The target is a putative SnoaL-like aldol condensation-catalyzing enzyme from bacteria.

Target sequence: MSTVSTGSTASDARLEANKRTVLAFYQAAINEKDHHAAAKLLGDTYIQHNPRIADGLEGFREFVETLRVDFPDLRCEVRRIFAEGDHVIAHVHGVRVPGGPVTAIVDIFRLEGGRIAEHWDVMQQVPDEARNRNGMF

Starting nanobody, numbered sequentially along its chain: EVQLVESGGGLVQAGGSLRLFCAASGFTLVGFQIAWLRQAPGKRREWVALIEPGDRTYYADSVKDRFTISRDNAKNTVSLQMNSLKPEDTAIYFCARFEDGYFDLWGQGTQVTVSS

Co-folded model of the target and the binder:
Amino acid sequence: MSTVSTGSTASDARLEANKRTVLAFYQAAINEKDHHAAAKLLGDTYIQHNPRIADGLEGFREFVETLRVDFPDLRCEVRRIFAEGDHVIAHVHGVRVPGGPVTAIVDIFRLEGGRIAEHWDVMQQVPDEARNRNGMF
Amino acid sequence: EVQLVESGGGLVQAGGSLRLFCAASGFTLVGFQIAWLRQAPGKRREWVALIEPGDRTYYADSVKDRFTISRDNAKNTVSLQMNSLKPEDTAIYFCARFEDGYFDLWGQGTQVTVSS
Repeated sequence: MSTVSTGSTASDARLEANKRTVLAFYQAAINEKDHHAAAKLLGDTYIQHNPRIADGLEGFREFVETLRVDFPDLRCEVRRIFAEGDHVIAHVHGVRVPGGPVTAIVDIFRLEGGRIAEHWDVMQQVPDEARNRNGMF
Repeated sequence: EVQLVESGGGLVQAGGSLRLFCAASGFTLVGFQIAWLRQAPGKRREWVALIEPGDRTYYADSVKDRFTISRDNAKNTVSLQMNSLKPEDTAIYFCARFEDGYFDLWGQGTQVTVSS
């Protein structure tokens, strides 16, 4: 087996694994709304910075249940995803109700030991009119 | 302190019309998105219509072209005009404030019953 540069190659593999974990999280938590499956991707603690979502693993369970009850057809699509250090940033297209407004989302996750430990987001609903023709995705 | 209160529900014959009102107190509607949702017996709650602060509107396919959501900022109300009512429109209708991707304030609901 060939030798591999320890710092760069290991770092690249960890960054890709972290991105895969976040993509799996979107599928389980958001698209499938399966908090049991999604919780397997979270660490022992989970720090939430979205003021609409309660902190911790119980807050996560409540959030997923809110999605199941209030937005059962919510689907999201990750348009861009980046990883650096222990953080992952995703640019996400979301539609909460069929035929309703589109939301542009930026999520930031911190991972620890390959599991999601912390979350921030900002969201903006896509306006009907824009001063350019490029869209928000 | 902040509230949404629905009114205008009742019994109506199929093919008839009703107008529902959602009145806000403790805050002004002008900067918020307001939705109507409904829940029929034995079914989960479903969205019906939504109005944005700039008055863009959205409708579920099942009510499109029959229902109209509108806002009266002077009266601090949102209304839902329901025309060509069908028995399957029978439900408790709720208005809700949509903020930061969530429904964060709900009214108590008003019953609409459409008889055949």

All structures and binding outcomes here are predictions from modelled complexes, not measurements.

How would binding shift if the binder took on E52->R + F103->Y?

Result: It is predicted to strengthen, and this variant becomes the reference for further edits. In CDR2, E52 hydrogen-bonds to target Q125. Arginine keeps that bond, adds one to the backbone of target V126 and forms a salt bridge with target D128. In CDR3, Y103 rests against target D70 and F71, as phenylalanine does, while framework W47 loses touch with target P98. Offering the acidic D128 a positive partner plausibly explains the gain, though neither edit is tested alone.

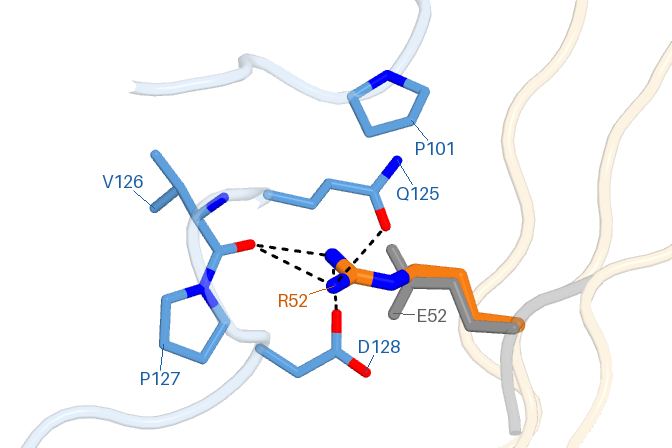
E52->R beside target Q125, V126 and D128, with the old side chain gray, the new one orange and target residues blue. These views use one predicted model apiece and draw its polar contacts as dashes; the description keeps to bonds found in a majority of the models.

What is your view: does L50->K + Y102->T make the binder stick better?

Result: No, predicted binding is far worse. In the reference, L50 of CDR2 leans on target P101, and Y102 of CDR3 lies against target R52 and T66. The variant cannot be placed reliably, so its contacts are unknown. A charge beside a nonpolar proline and the loss of a broad ring could both be costly.

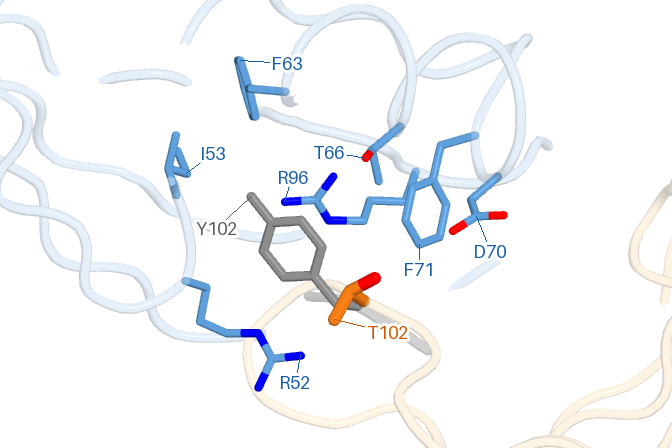
Y102->T laid onto the reference pose, near target R52, F63 and T66.

Does L50->I + Y58->K + D100->T improve binding, or is it a liability?

Result: It is predicted to be a serious liability. I50 still meets target P101, but K58 in CDR2 finds no lasting partner, whereas tyrosine covers target G100 and P101. In CDR3, position 100 trades target R52 for M123, Q124 and Q125. The binder shifts, and despite some new contacts its F98 leaves target F71 and R96. The loss cannot be assigned to any one edit.

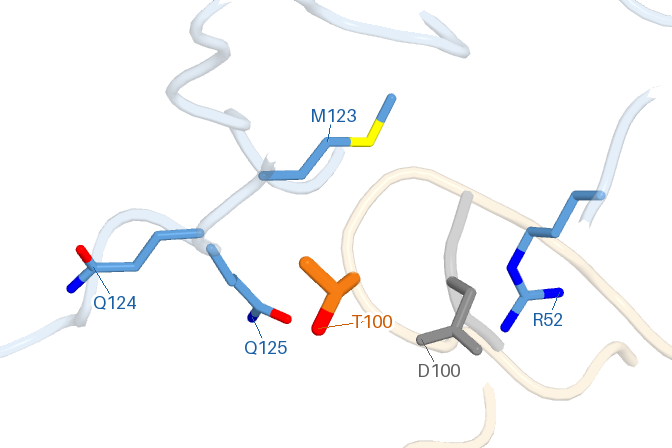
D100->T with target R52, M123, Q124 and Q125.

What is the binding outcome of Y58->R?

Result: A large predicted reduction. Arginine hydrogen-bonds to the backbone of target G99 and G100, but gives up the ring's packing against G100 and P101. Nearby contacts rearrange too, with binder L50 leaving target P101 and binder F98 moving from target F71 to P101 and Q125. Glycine and proline offer a surface well suited to a flat ring, and the new hydrogen bonds apparently cannot replace that fit.

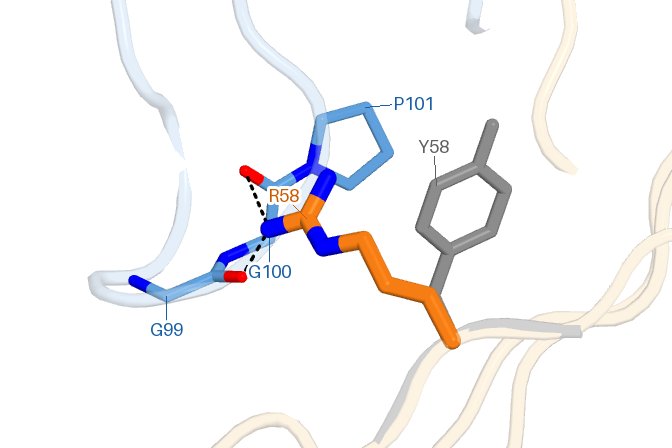
Y58->R beside target G99, G100 and P101, with the old binder laid onto the new pose.

Is the Y58->M + F98->N variant a stronger or weaker binder than the reference?

Result: Much weaker, by prediction. The edits remove the CDR2 ring that covers target G100 and P101 and the CDR3 ring that meets target F71 and R96. No dependable arrangement of the complex emerges. Flexible methionine and small, polar asparagine may be poor substitutes for these aromatic surfaces.

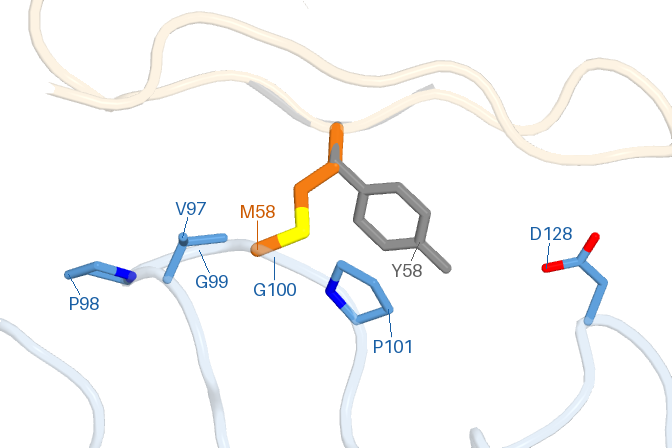
Y58->M laid onto the reference pose, near target G99, G100 and P101.

What would happen to binding with R56->H + Y103->E + D104->Y?

Result: It is expected to weaken sharply. In CDR2, H56 still touches target D128 but lacks arginine's salt bridge. In CDR3, E103 abandons target D70 and F71 to pair with target R52, while Y104 takes up contact with F71, replacing an aspartate that only grazes target R52. The new pairings seem not to repay the lost ones, although the individual costs are unresolved.

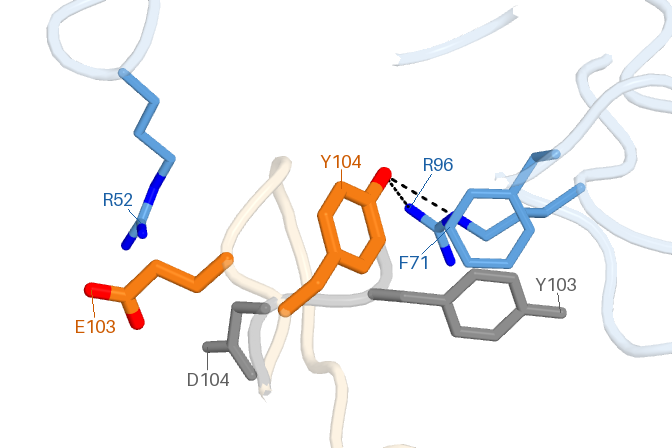
Y103->E + D104->Y near target R52, F71 and R96, with the old binder laid onto the new pose.

Would you expect E99->D to make the binder hold on better?

Result: No, predicted binding stays roughly where it is, and the edit is not kept. E99 in CDR3 just brushes target R52. The shorter aspartate settles against it, with a salt bridge and a backbone hydrogen bond. The contacts look richer, so they do not explain the unchanged outcome.

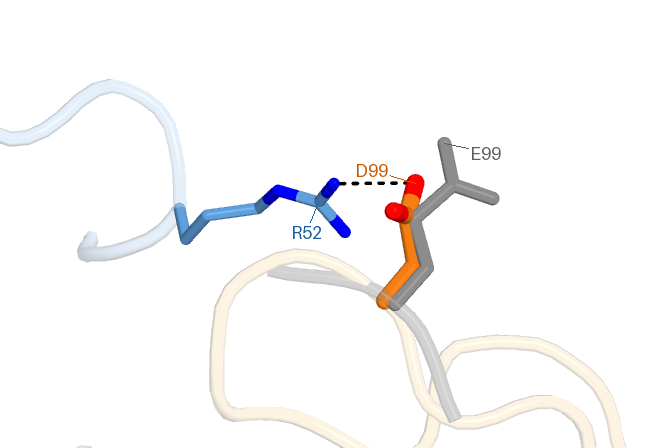
E99->D beside target R52.

Does Y102->F help binding, or hurt it?

Result: It improves predicted binding and joins the reference. Tyrosine contacts target R52 and T66, and phenylalanine keeps these while also reaching target I53 and F63. The only chemical change is the removal of a hydroxyl, which probably lets the ring nestle into this nonpolar patch without burying a polar group.

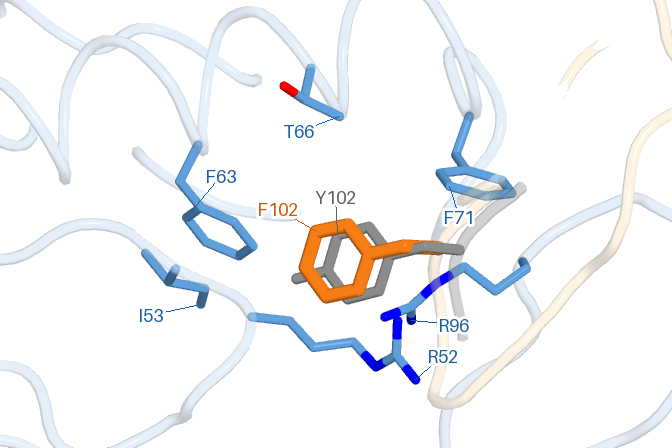
Y102->F among target R52, I53, F63 and T66.

What does L50->H + G101->I do to binding?

Result: It brings a steep predicted drop. H50 stays against target P101, like leucine. In CDR3, G101 uses its backbone to hydrogen-bond to target R96, whereas isoleucine loses that bond and presses against target R52, I53, R96 and M123. Binder F102 loses target I53, and binder R52 no longer packs against target Q125. Crowding at 101 is a reasonable inference, but histidine may contribute.

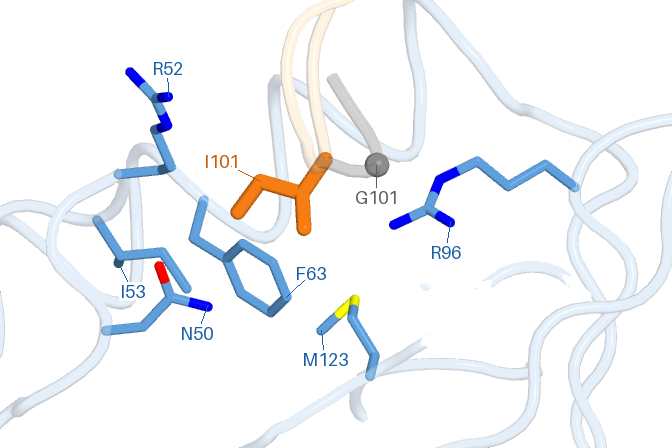
G101->I among target R52, I53, R96 and M123.

Does R52->Y + G101->Y + Y103->I give a stronger or weaker binder than the reference?

Result: A far weaker one is predicted, with no trustworthy placement on the target. The edits remove the binder's arginine that pairs with target D128, add bulk where glycine bonds to target R96, and take away the ring beside target D70 and F71. Any of these could matter.

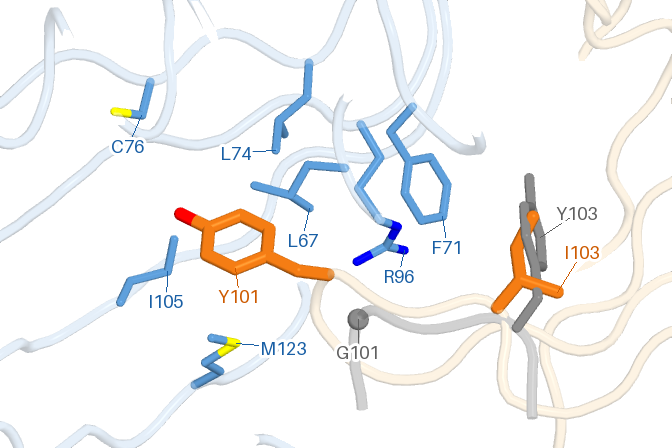
G101->Y + Y103->I with target F71, R96 and M123.

How would binding respond to L50->K + R52->K + Y58->I?

Result: It is predicted to fall greatly. In the reference, binder L50 and Y58 both meet target P101, while binder R52 bonds to target Q125, V126 and D128. Lysine preserves the charge at 52 but lacks arginine's broad hydrogen-bonding group, and the other edits may spoil the packing around the proline. The modelled complex is too uncertain to confirm either idea.

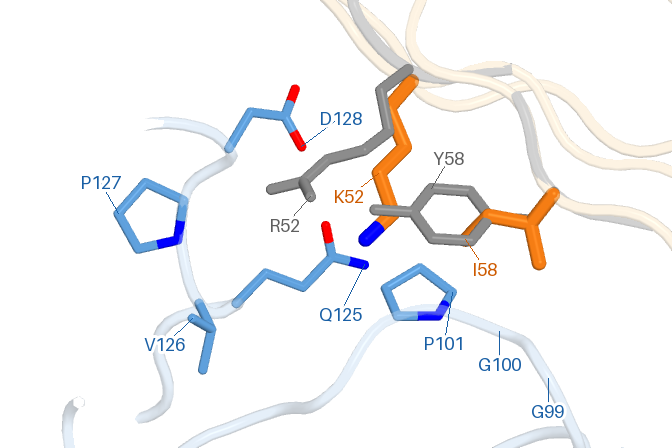
R52->K + Y58->I laid onto the reference pose, near target G100, P101, Q125 and D128.

In your judgment, does D55->G + E99->D make the binder stick better?

Result: No, computed binding is about the same, and neither edit is kept. Position 55 in CDR2 has no persistent target contact before or after. This time D99 only skims target R52, which E99 lies against in the current reference, and binder D100 also loses its packing there. What aspartate does at 99 seems to depend on its surroundings.

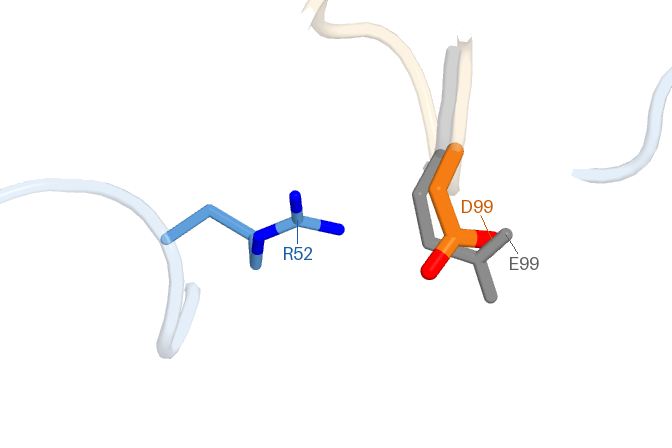
E99->D next to target R52.

Is G101->T an asset or a liability?

Result: A major liability, according to the prediction. Threonine retains the backbone hydrogen bond to target R96 and adds packing against R96 and M123. Yet binder F102 again loses target I53, and binder D104 loses its salt bridge to target R52. Since this edit stands alone, it shows that glycine itself matters, perhaps because even a modest side chain crowds the loop or restricts its backbone.

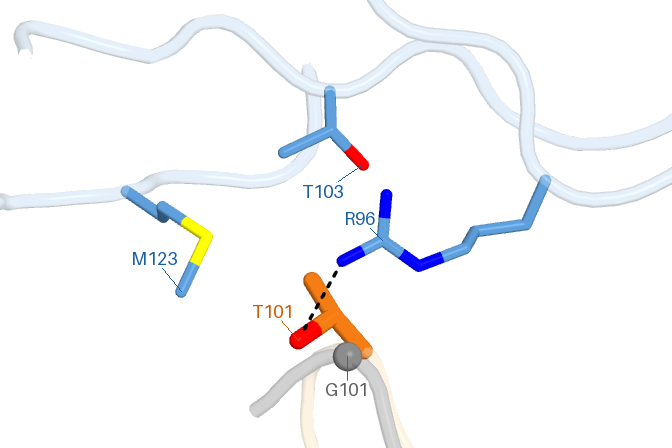
G101->T near target R96, T103 and M123.

What binding outcome follows from V30->G + G54->S + E99->D?

Result: A predicted improvement, and all three edits enter the reference. Position 30 in CDR1 makes no stable target contact either way. In CDR2, where G54 has no regular partner, serine touches and hydrogen-bonds to target D128. Binder R52 gains packing against target P101 and D128, and D99 adds a salt bridge and a backbone hydrogen bond to target R52. Because E99->D is neutral in earlier variants, serine is an appealing explanation, but no variant isolates it.

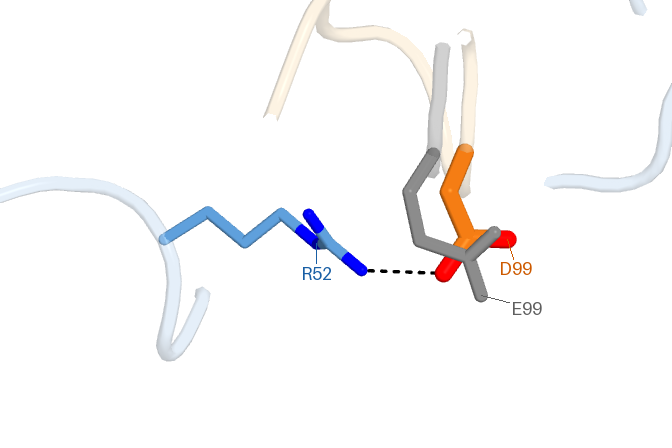
E99->D with target R52.

Is the Q33->S + R56->Y + Y103->M variant stronger or weaker than the reference?

Result: Its predicted binding is much weaker, and its position on the target is unresolved. Serine may be too short to keep the hydrogen bond from Q33 in CDR1 to target Q125. Tyrosine at 56 cannot form a salt bridge with target D128, and methionine at 103 offers no ring to target D70 and F71. Which change costs most is unknown.

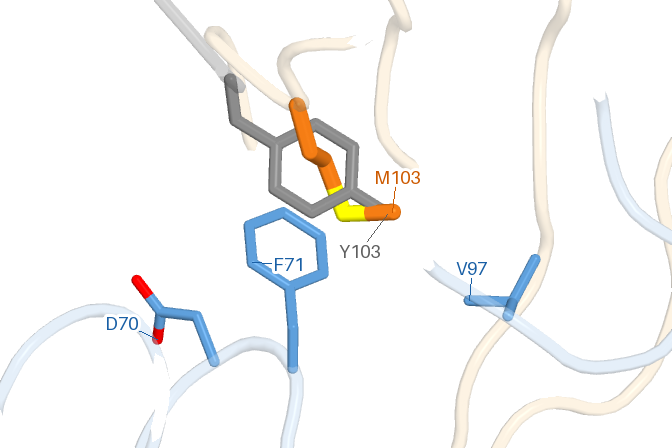
Y103->M near target D70, F71 and V97.

How would binding shift if the binder took on D104->N?

Result: It is predicted to change little, so the reference keeps D104. Neutral asparagine gives up the salt bridge to target R52, and binder D99 loses its packing and backbone hydrogen bond there too. With D99 and D100 still supplying negative charge in CDR3, the charge at 104 may be dispensable.

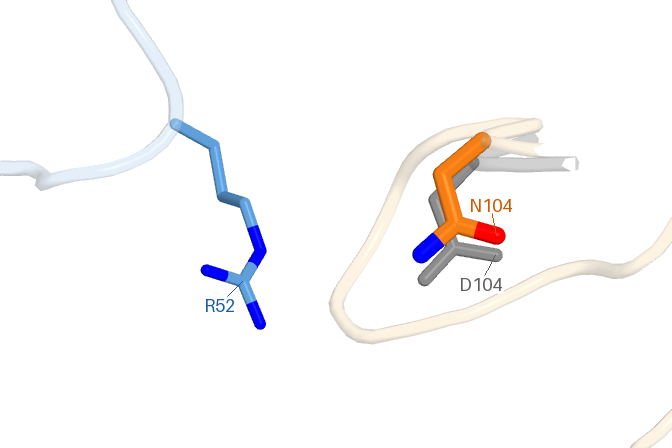
D104->N beside target R52.

The best design overall carries V30->G + E52->R + G54->S + E99->D + Y102->F + F103->Y. It is predicted to bind far better than the starting nanobody, and its interface is modelled with confidence.

Final sequence: EVQLVESGGGLVQAGGSLRLFCAASGFTLGGFQIAWLRQAPGKRREWVALIRPSDRTYYADSVKDRFTISRDNAKNTVSLQMNSLKPEDTAIYFCARFDDGFYDLWGQGTQVTVSS

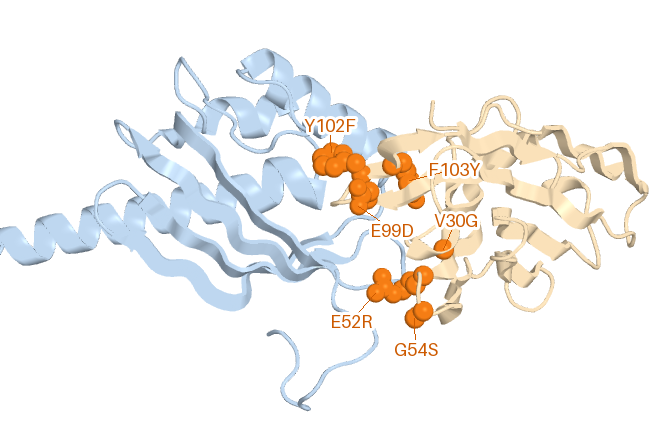
The whole final complex, with the target pale blue, the binder pale orange and side chains that differ from the start as orange spheres.

What, then, does this target want from a binder? Around target Q125, V126 and D128, the predictions favor positive charge and hydrogen-bond donors: binder R52 and R56, accompanied by S54 and Q33, though these are only tested alongside other edits. Over target G100 and P101 they favor a ring at binder 58, with nonpolar L50 nearby. The binder's framework residues R44, R45 and W47 also touch the target, but their importance is untested.

In CDR3, the predictions favor glycine at 101, bonded through its backbone to target R96, and phenylalanine at 102 against target I53 and F63. The best design also keeps rings at 98 and 103 beside target F71. Acidic residues at binder 99, 100 and 104 face target R52 with some latitude, since either acid serves at 99 and asparagine is tolerated at 104.

The predictions argue most directly against adding a side chain at binder 101 or trading the ring at 58 for a positive charge. More tentatively, they discourage replacing L50, R52 or R56 of the binder, or removing its rings at 98 and 103. Above all, they favor new contacts that leave the surrounding packing largely intact.